# Mutating a nanobody against an Anaerobacillus FeS cluster biogenesis domain-containing protein

The target, an FeS cluster biogenesis domain-containing protein from Anaerobacillus (possibly one domain of it): MEILFTEAAHNYINEYLKCEGALLLFYDTDGCGCAVNGVPVLFITSQKDVEMLEQIKTNGIPIYMYKKHTVFFDDQLNIDYVNGRLKLFSKNQVFVHKMAFKKLENHE

The starting nanobody, numbered sequentially like the target: DVQLVESGGGLVQPGGSLRLSCAASESLSSIYIVAWYRQGPGEQRELVAVIILKGFRDYADSVKGRFTISRDNAKNMVYLLMSNLRPEDTAVYYCNRNGGNPWGQGTQVTVSS

Backbone model:
């Protein structure tokens, strides 16, 4: 499995990624009352929170995932920044048009 | 380092319920991700449930609809409410931050008639 950022997405995420920040792509199965399947959410969290998780190959910042979540996606994904939000898609489908982006490091 | 200590296990009949507790030695406000794992006899440790903050959750397919993970930062506690228990839920249950060392002693859950 591989995830590719567009330049726009990479620049946007880097504005929020602090020293030692890490990206977690999480499949939230309890966050949407209208869907039987989960909803992808992108988190910025600490390296310690993700260091034992599956590291996904990217063309930039590493993304971490729970291994069980990788089966819900395709072998190659793209993240783009469109209309002020992140979009997660593959050549076959769009998984989320406006992906939630949560910055856990901002808790002080 | 924050230590996580499991409790609340026991012997229960099939169809029964238990609530497991995960007590943090320090504030949970800086620990955003907590998960429950379990290890049955002769099995590898598996992820059971994960919670990020208070509202983002996922579960193993085998427990979805029967188990609920929650957290109470004021009490420095994470809970696993287990309902409609089955013999295959028998395992040592662990709470952990990132799926790596150190692991606690765990709490034994046994589902048997």
């Amino acid at each position: 499995m591989e995830i590719l950022f567009t330049e726009a997405a990479h620049n946007y995420i880097n504005e929020y990624l602090k020293c030692e920040g890490a990206l977690l792509l999480f499949y939230d199965t309890d966050g949407c009352g209208c869907a039987v399947n989960g909803v992808p959410v992108l988190f910025i969290t600490s390296q310690k929170d993700v260091e034992m998780l599956e590291q996904i190959k990217t063309n930039g910042i590493p993304i971490y995932m729970y291994k069980k979540h990788t089966v819900f996606f395709d072998d190659q994904l793209n993240i783009d920044y469109v209309n002020g939000r992140l979009k997660l898609f593959s050549k076959n489908q769009v998984f989320v048009h406006k992906m939630a982006f949560k910055k856990l490091e901002n808790h002080e | 380092d924050v230590q996580l200590v499991e409790s609340g296990g026991g012997l229960v009949q099939p169809g029964g319920s238990l609530r497991l507790s995960c007590a943090a030695s320090e504030s949970l406000s800086s620990i955003y991700i907590v998960a429950w794992y379990r290890q049955g006899p002769g099995e590898q440790r598996e992820l059971v449930a994960v919670i990020i903050l208070k509202g983002f959750r996922d579960y193993a397919d085998s427990v979805k609809g029967r188990f609920t993970i929650s957290r109470d930062n004021a009490k420095n506690m994470v809970y696993l409410l287990m309902s409609n228990l089955r013999p295959e839920d028998t395992a040592v249950y662990y709470c952990n931050r990132n799926g790596g060392n150190p692991w606690g002693q765990g709490t034994q859950v046994t589902v048997s008639s």

Nothing here has been tested at the bench, and all structures and effects on binding are computed predictions.

Mutant 1 carries Y32E and G99F. Binder Tyr32, in CDR1, rests against target Leu104 and hydrogen-bonds to its backbone, while Gly99, in CDR3, grazes target Met52. Once both mutations are in place, the binder is predicted to bind far more loosely than its parent, the starting design. The pose shifts: Glu32 still meets Leu104, without the hydrogen bond, and Phe99 finds no lasting partner. Either the new charge or the new bulk could be responsible.

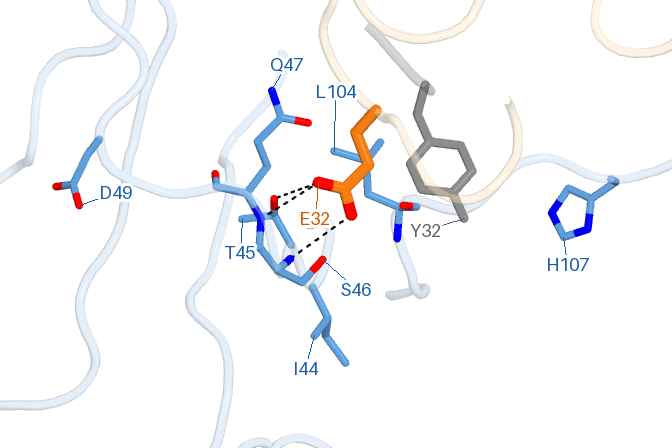
Y32E near target Asp49, Leu104 and His107, with the old side chain gray, the new one orange and target residues blue. Dashes in these pictures mark polar contacts in a single prediction; the description keeps to bonds found in a majority of the models.

Mutant 2 carries I33N. Binder Ile33, in CDR1, lies against target Asp49. The predicted outcome is a large loss of binding, with no reliable placement on the target. Asparagine is similar in size but polar, so this position probably needs a nonpolar side chain, even beside an acidic residue.

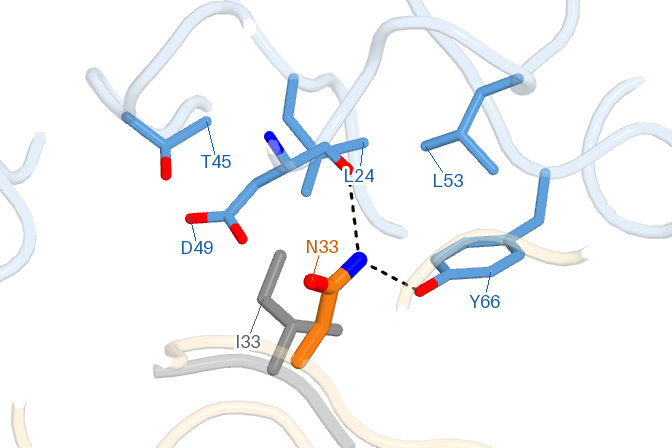
I33N with target Leu24, Asp49 and Tyr66.

Mutant 3 combines Y32N and N98D. Binder Tyr32 contacts target Leu104, and Asn98, in CDR3, sits against target Asp49 and hydrogen-bonds to the backbone of Lys48. This mutant is expected to be less able to bind. In an altered pose, Asn32 touches Leu104, while Asp98 moves to target Thr45 and Gln47. Repulsion from Asp49 is a plausible cause, though Y32N may contribute.

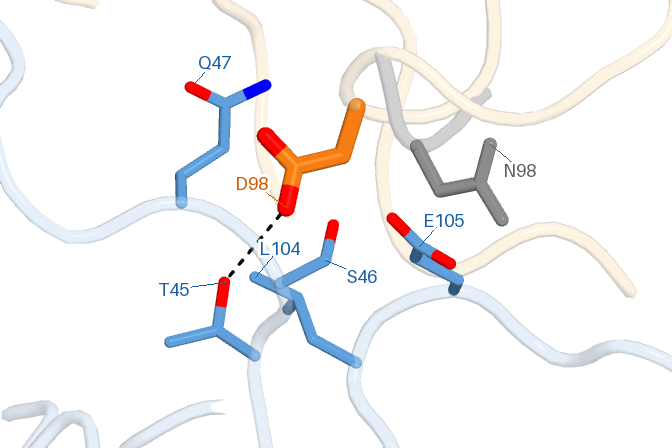
N98D near target Thr45, Ser46 and Gln47, with the parent laid onto the new pose.

Mutant 4 combines Y59L and R97K. The backbone of binder Tyr59, in CDR2, hydrogen-bonds to target Lys68, and Arg97, in CDR3, forms a salt bridge with target Asp49. Prediction places the pair far below the parent, and the pose becomes uncertain. Leucine keeps the backbone and lysine keeps the charge, so side-chain shape may matter at one or both sites.

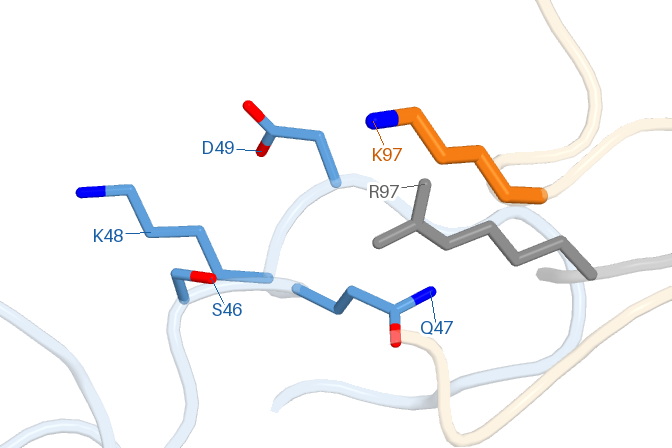
R97K with target Ser46, Lys48 and Asp49.

Mutant 5 carries G55A and D58S, both in CDR2. Binder Gly55 skims target Asp28, Asp30 and Gly31. Binder Asp58 lies against target Phe26, hydrogen-bonds to Thr29 and His69, and forms a salt bridge with Lys68. Due to these mutations, the modelled interaction is severely undermined, leaving no dependable pose. Short, neutral serine cannot make that salt bridge, a likely but unisolated cause.

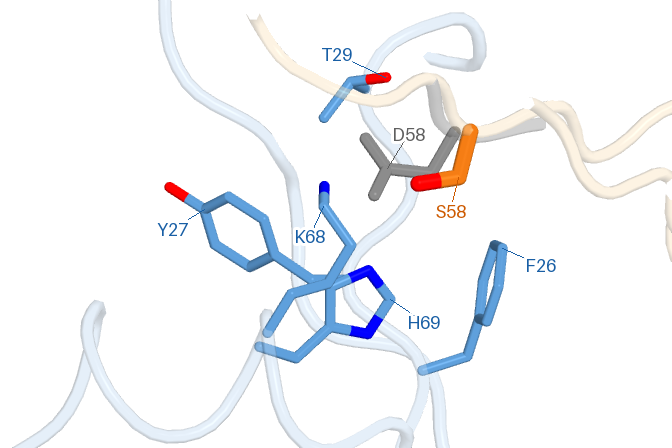
D58S near target Phe26, Thr29, Lys68 and His69, with the mutant laid onto the parent's pose.

Mutant 6 carries F56L and R97S. Binder Phe56, in CDR2, covers target Phe26, Asp28, Val41, Phe43 and Lys102, while Arg97 pairs with target Asp49. With both replaced, the binder is predicted to hold the target much more loosely, and no convincing complex emerges. An aromatic ring and a salt bridge go together, so either loss might suffice.

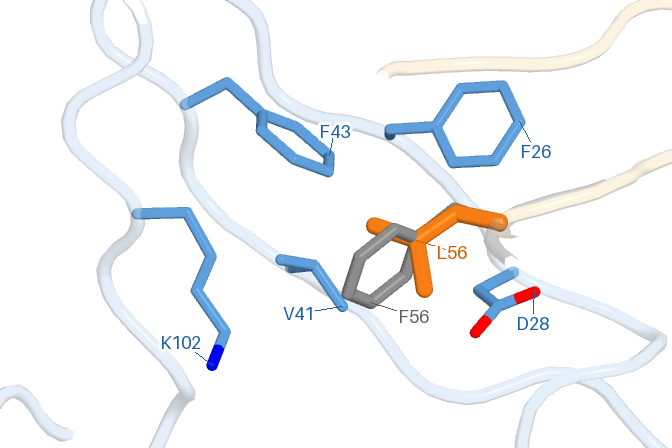
F56L near target Phe26, Val41 and Phe43, with the mutant laid onto the parent's pose.

Mutant 7 carries N98P alone. Binder Asn98 contacts target Asp49 and the backbone of Lys48. The computed outcome is a steep loss of binding, with no settled pose. Proline has no hydrogen-bond donor and restricts the backbone, so it probably removes a polar anchor and may also distort CDR3.

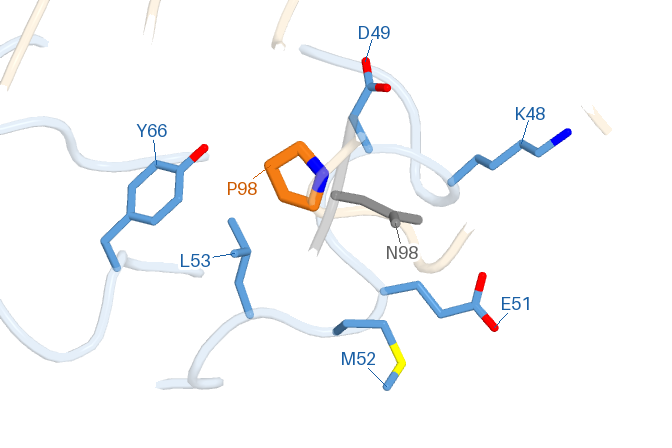
N98P with target Lys48, Asp49 and Tyr66.

Mutant 8 tests R97K by itself, at the binder's salt bridge to target Asp49. The mutant is thought to be far less able to bind, and its placement is unreliable. Positive charge alone therefore seems insufficient: arginine's longer reach and flat, multi-donor tip probably matter. This mutation could account for mutant 4 without any help from Y59L.

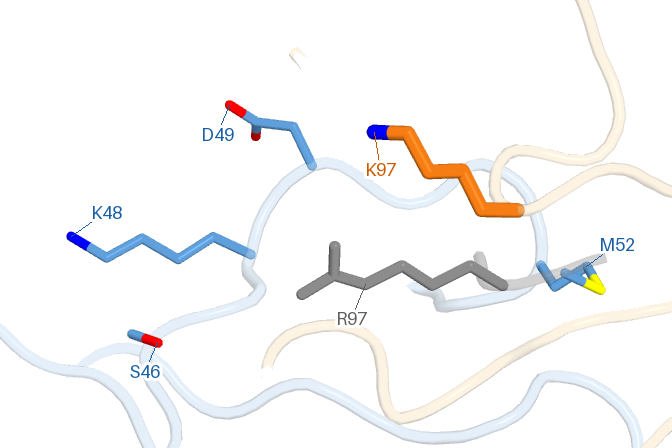
R97K with target Ser46, Asp49 and Met52.

Mutant 9 carries G100L. Binder Gly100, in CDR3, only brushes target Met52. Prediction places this mutant above the parent, and it becomes the new parent. Leu100 lies against target Lys48 and Glu51, whose side chains have nonpolar stretches beneath their charged tips. Covering these likely explains the gain. Elsewhere, binder Ile52 reaches target Leu104, and binder Lys64 approaches the like-charged target Lys68.

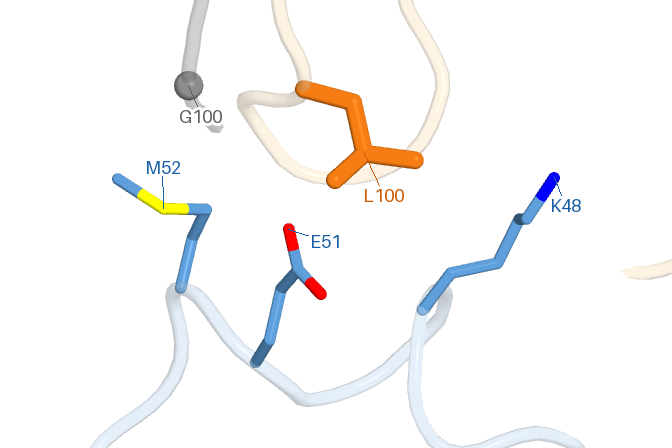
G100L with target Lys48, Glu51 and Met52.

Mutant 10 combines L53M and G99S. Binder Leu53, in CDR2, touches target Leu104 and His107, and Gly99 remains at the edge of target Met52. Due to this pair, the predicted interaction is greatly weakened. Met53 keeps Leu104 but loses His107, and Ser99 still only grazes Met52. Such small contact changes do not explain the drop; the loop may need glycine's flexibility at 99.

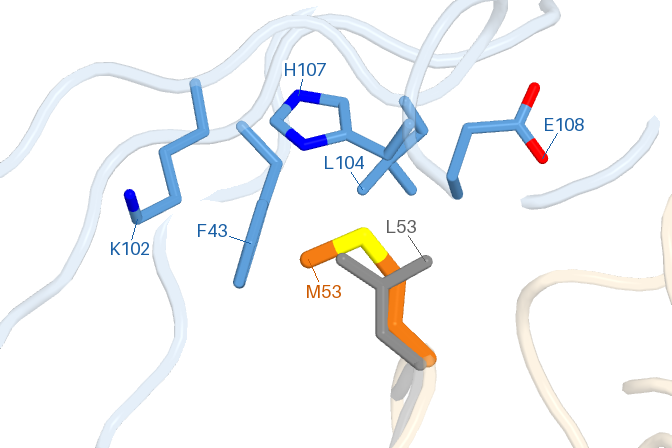
L53M with target Phe43, Leu104 and His107.

Mutant 11 combines L53I and F56Y. Binder Leu53 meets target Leu104 and His107, while Phe56 spans the patch around target Phe26 and Phe43. Once both are introduced, the binder is predicted to bind more tightly, and both carry forward. Ile53 keeps Leu104, and Tyr56 keeps Phe43 while hydrogen-bonding to target Lys102, though it loses its other packing. The backbones of binder Leu28 and Ile31 gain hydrogen bonds to target Asn106, and Arg97 gains one to target Ser46. Binder Val50 leaves target Phe26, and Arg57 loses its backbone bonds to target Asp28 and Thr29. The new hydrogen bonds may outweigh these losses, but neither mutation can be credited alone.

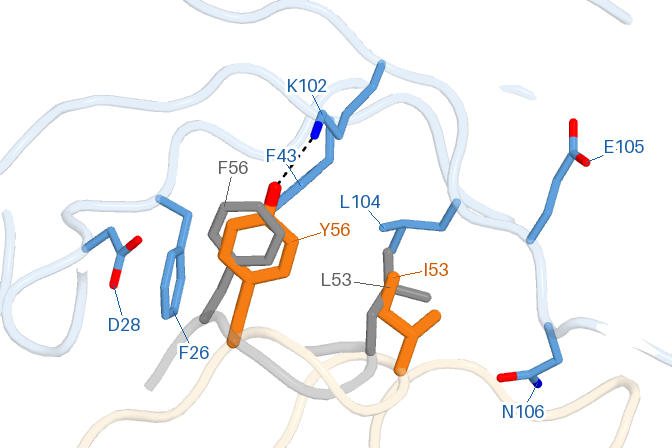
F56Y and L53I with target Phe26, Phe43, Lys102 and Leu104.

Mutant 12 carries Y32V and G55R. Binder Tyr32 now lies along target Leu104, Glu105 and Asn106, while Gly55 has no consistent partner. The predicted outcome is a gain in binding, making this the new parent. Val32 retains Leu104 and Glu105, and Arg55 sits near target Lys102, a like charge. Binder Tyr56 regains target Phe26, while Asp58 loses its bond to target Thr29. The contacts offer no clear explanation, although nonpolar valine may suit Leu104 better than the glutamate and asparagine tried earlier.

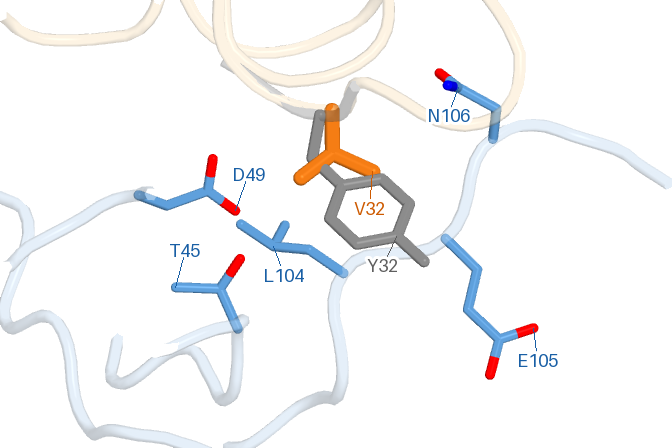
Y32V with target Leu104, Glu105 and Asn106.

Mutant 13 carries N98H and L100F. In this parent, binder Asn98 hydrogen-bonds to target Tyr66 and the backbone of Asp49, and packs against target Leu53 and Tyr66. Binder Leu100 covers target Lys48 and Glu51. The mutant is expected to be much less able to bind. His98 bonds to Lys48 and Asp49 but leaves Tyr66, and Phe100 trades Lys48 for target Met52. Binder Arg97 loses both Ser46 and Asp49 on the target, suggesting that the bulkier rings displace this key side chain.

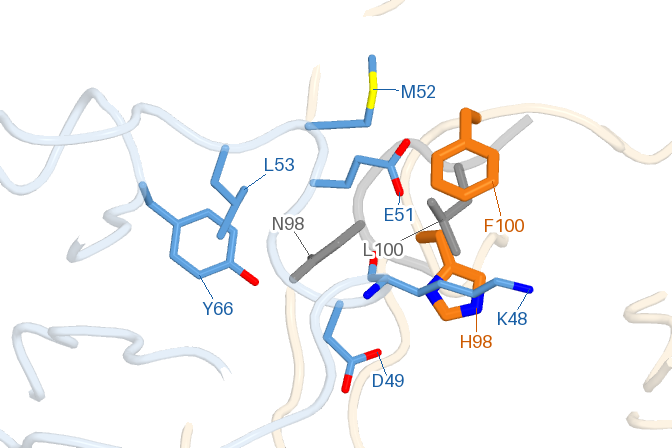
N98H and L100F with target Lys48, Asp49, Met52 and Tyr66.

Mutant 14 combines D58S and R97S. Binder Asp58 engages target Phe26, Lys68 and His69, and Arg97 engages target Ser46 and Asp49. Computed binding falls far below the parent's, with no trustworthy pose. Two salt bridges are removed at once, and the mutations gathered so far apparently cannot compensate.

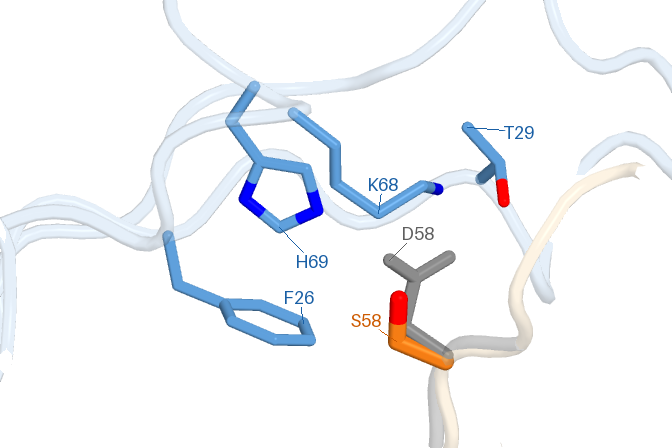
D58S near target Phe26, Lys68 and His69, with the mutant laid onto the parent's pose.

Mutant 15 combines I52L and D58Q, both in CDR2. Binder Ile52 nestles against target Phe26, Phe43 and Leu104, and Asp58 pairs with target Lys68 and His69. Due to these mutations, the modelled interaction is undermined. Leu52 keeps all three partners, and Gln58 still hydrogen-bonds to His69, but its salt bridge is gone, as is binder Tyr59's backbone bond to Lys68. Binder Asp61 pairs with Lys68 instead, seemingly without making up the difference. The lost charge at 58 is the likelier cause, though I52L is not excluded.

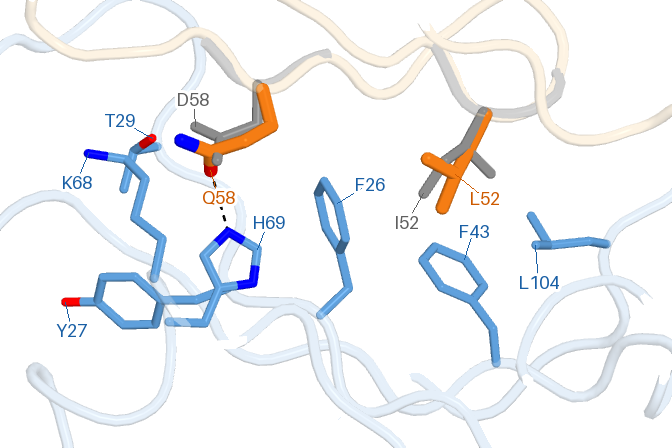
I52L and D58Q with target Phe26, Phe43, Lys68 and His69.

Mutant 16 carries I53L and N98D. Binder Ile53 lightly touches target Leu104, Glu105 and Asn106, while Asn98 bonds to target Asp49 and Tyr66. With both changes made, the binder is predicted to bind far more loosely and has no well-defined pose. Earlier parents tolerate leucine at 53, so suspicion falls on Asp98, which again brings negative charge toward Asp49.

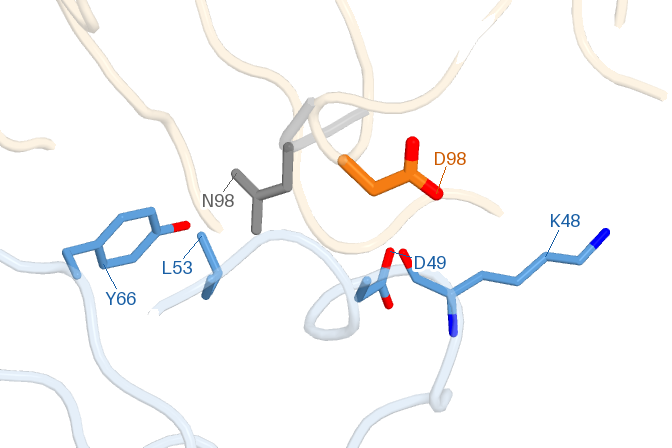
N98D near target Asp49, Leu53 and Tyr66, with the mutant laid onto the parent's pose.

Mutant 17 combines N98L and L100G. Binder Asn98 hydrogen-bonds to target Asp49 and Tyr66, and Leu100 rests on target Lys48 and Glu51. The predicted outcome is a large loss of binding. Leu98 still packs against target Leu53 and Tyr66 but makes neither hydrogen bond, and Gly100 scarcely reaches Glu51. Binder Arg97 also loses target Ser46, despite a new backbone bond from Gly99 to Lys48. Undoing mutant 9 and removing the amide probably both cost something.

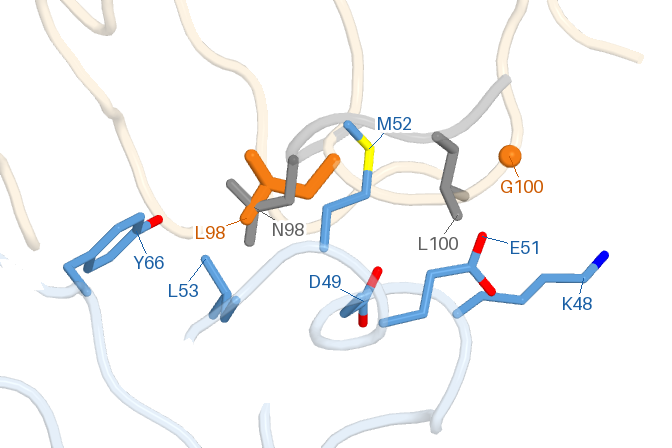
N98L and L100G with target Lys48, Asp49, Glu51 and Tyr66.

Mutant 18 carries I31N and L100Y. The backbone of binder Ile31, in CDR1, hydrogen-bonds to target Asn106, and Leu100 contacts target Lys48 and Glu51. This mutant is thought to be far less able to bind, and its pose is unresolved. As in mutant 13, a ring may fit poorly at 100, but Asn31 could instead unsettle CDR1.

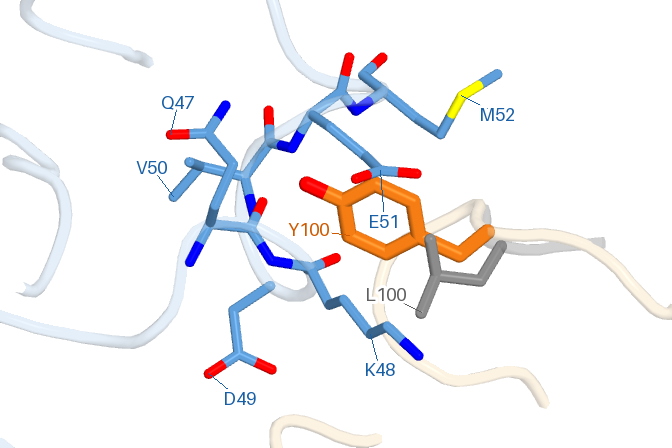
L100Y near target Lys48, Glu51 and Met52, with the mutant laid onto the parent's pose.

The best design overall is mutant 12, which carries Y32V, L53I, G55R, F56Y and G100L. It has a confidently modelled interface and is predicted to bind far better than the starting design.

Its sequence: DVQLVESGGGLVQPGGSLRLSCAASESLSSIVIVAWYRQGPGEQRELVAVIIIKRYRDYADSVKGRFTISRDNAKNMVYLLMSNLRPEDTAVYYCNRNGLNPWGQGTQVTVSS

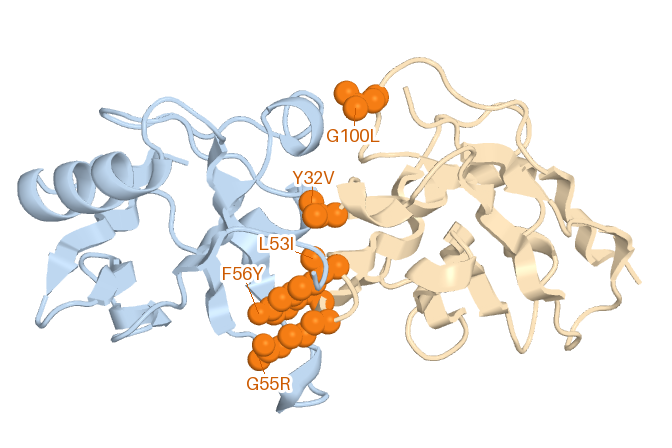
The whole final complex, with the target pale blue, the binder pale orange and the side chains that differ from the start as orange spheres.

Against this target, the predictions favor two charged anchors on the binder. One is Arg97, paired with target Asp49 and Ser46, where even lysine falls short. The other, supported only by double mutants, is Asp58, paired with target Lys68 and His69. Beside Arg97, they favor the small neutral amide of Asn98 for bonding to target Asp49 and Tyr66.

They also favor nonpolar packing by the binder: Ile33 against target Asp49 and Leu104, Leu100 along target Lys48 and Glu51, and Ile52 with an aromatic residue at 56 over target Phe26 and Phe43. Tyrosine at 56 adds a hydrogen bond to target Lys102. Binder Val32 suits the area around target Leu104, although it, Ile53, Arg55 and Tyr56 all arrive in pairs, so their separate worth is unknown.

The clearest things to avoid in the binder are asparagine at 33, lysine at 97 and proline at 98. With less certainty, the predictions also disfavor removing the charge at 58, polar side chains at 32, any other replacement of Asn98, side chains at 99 and aromatic rings at 100.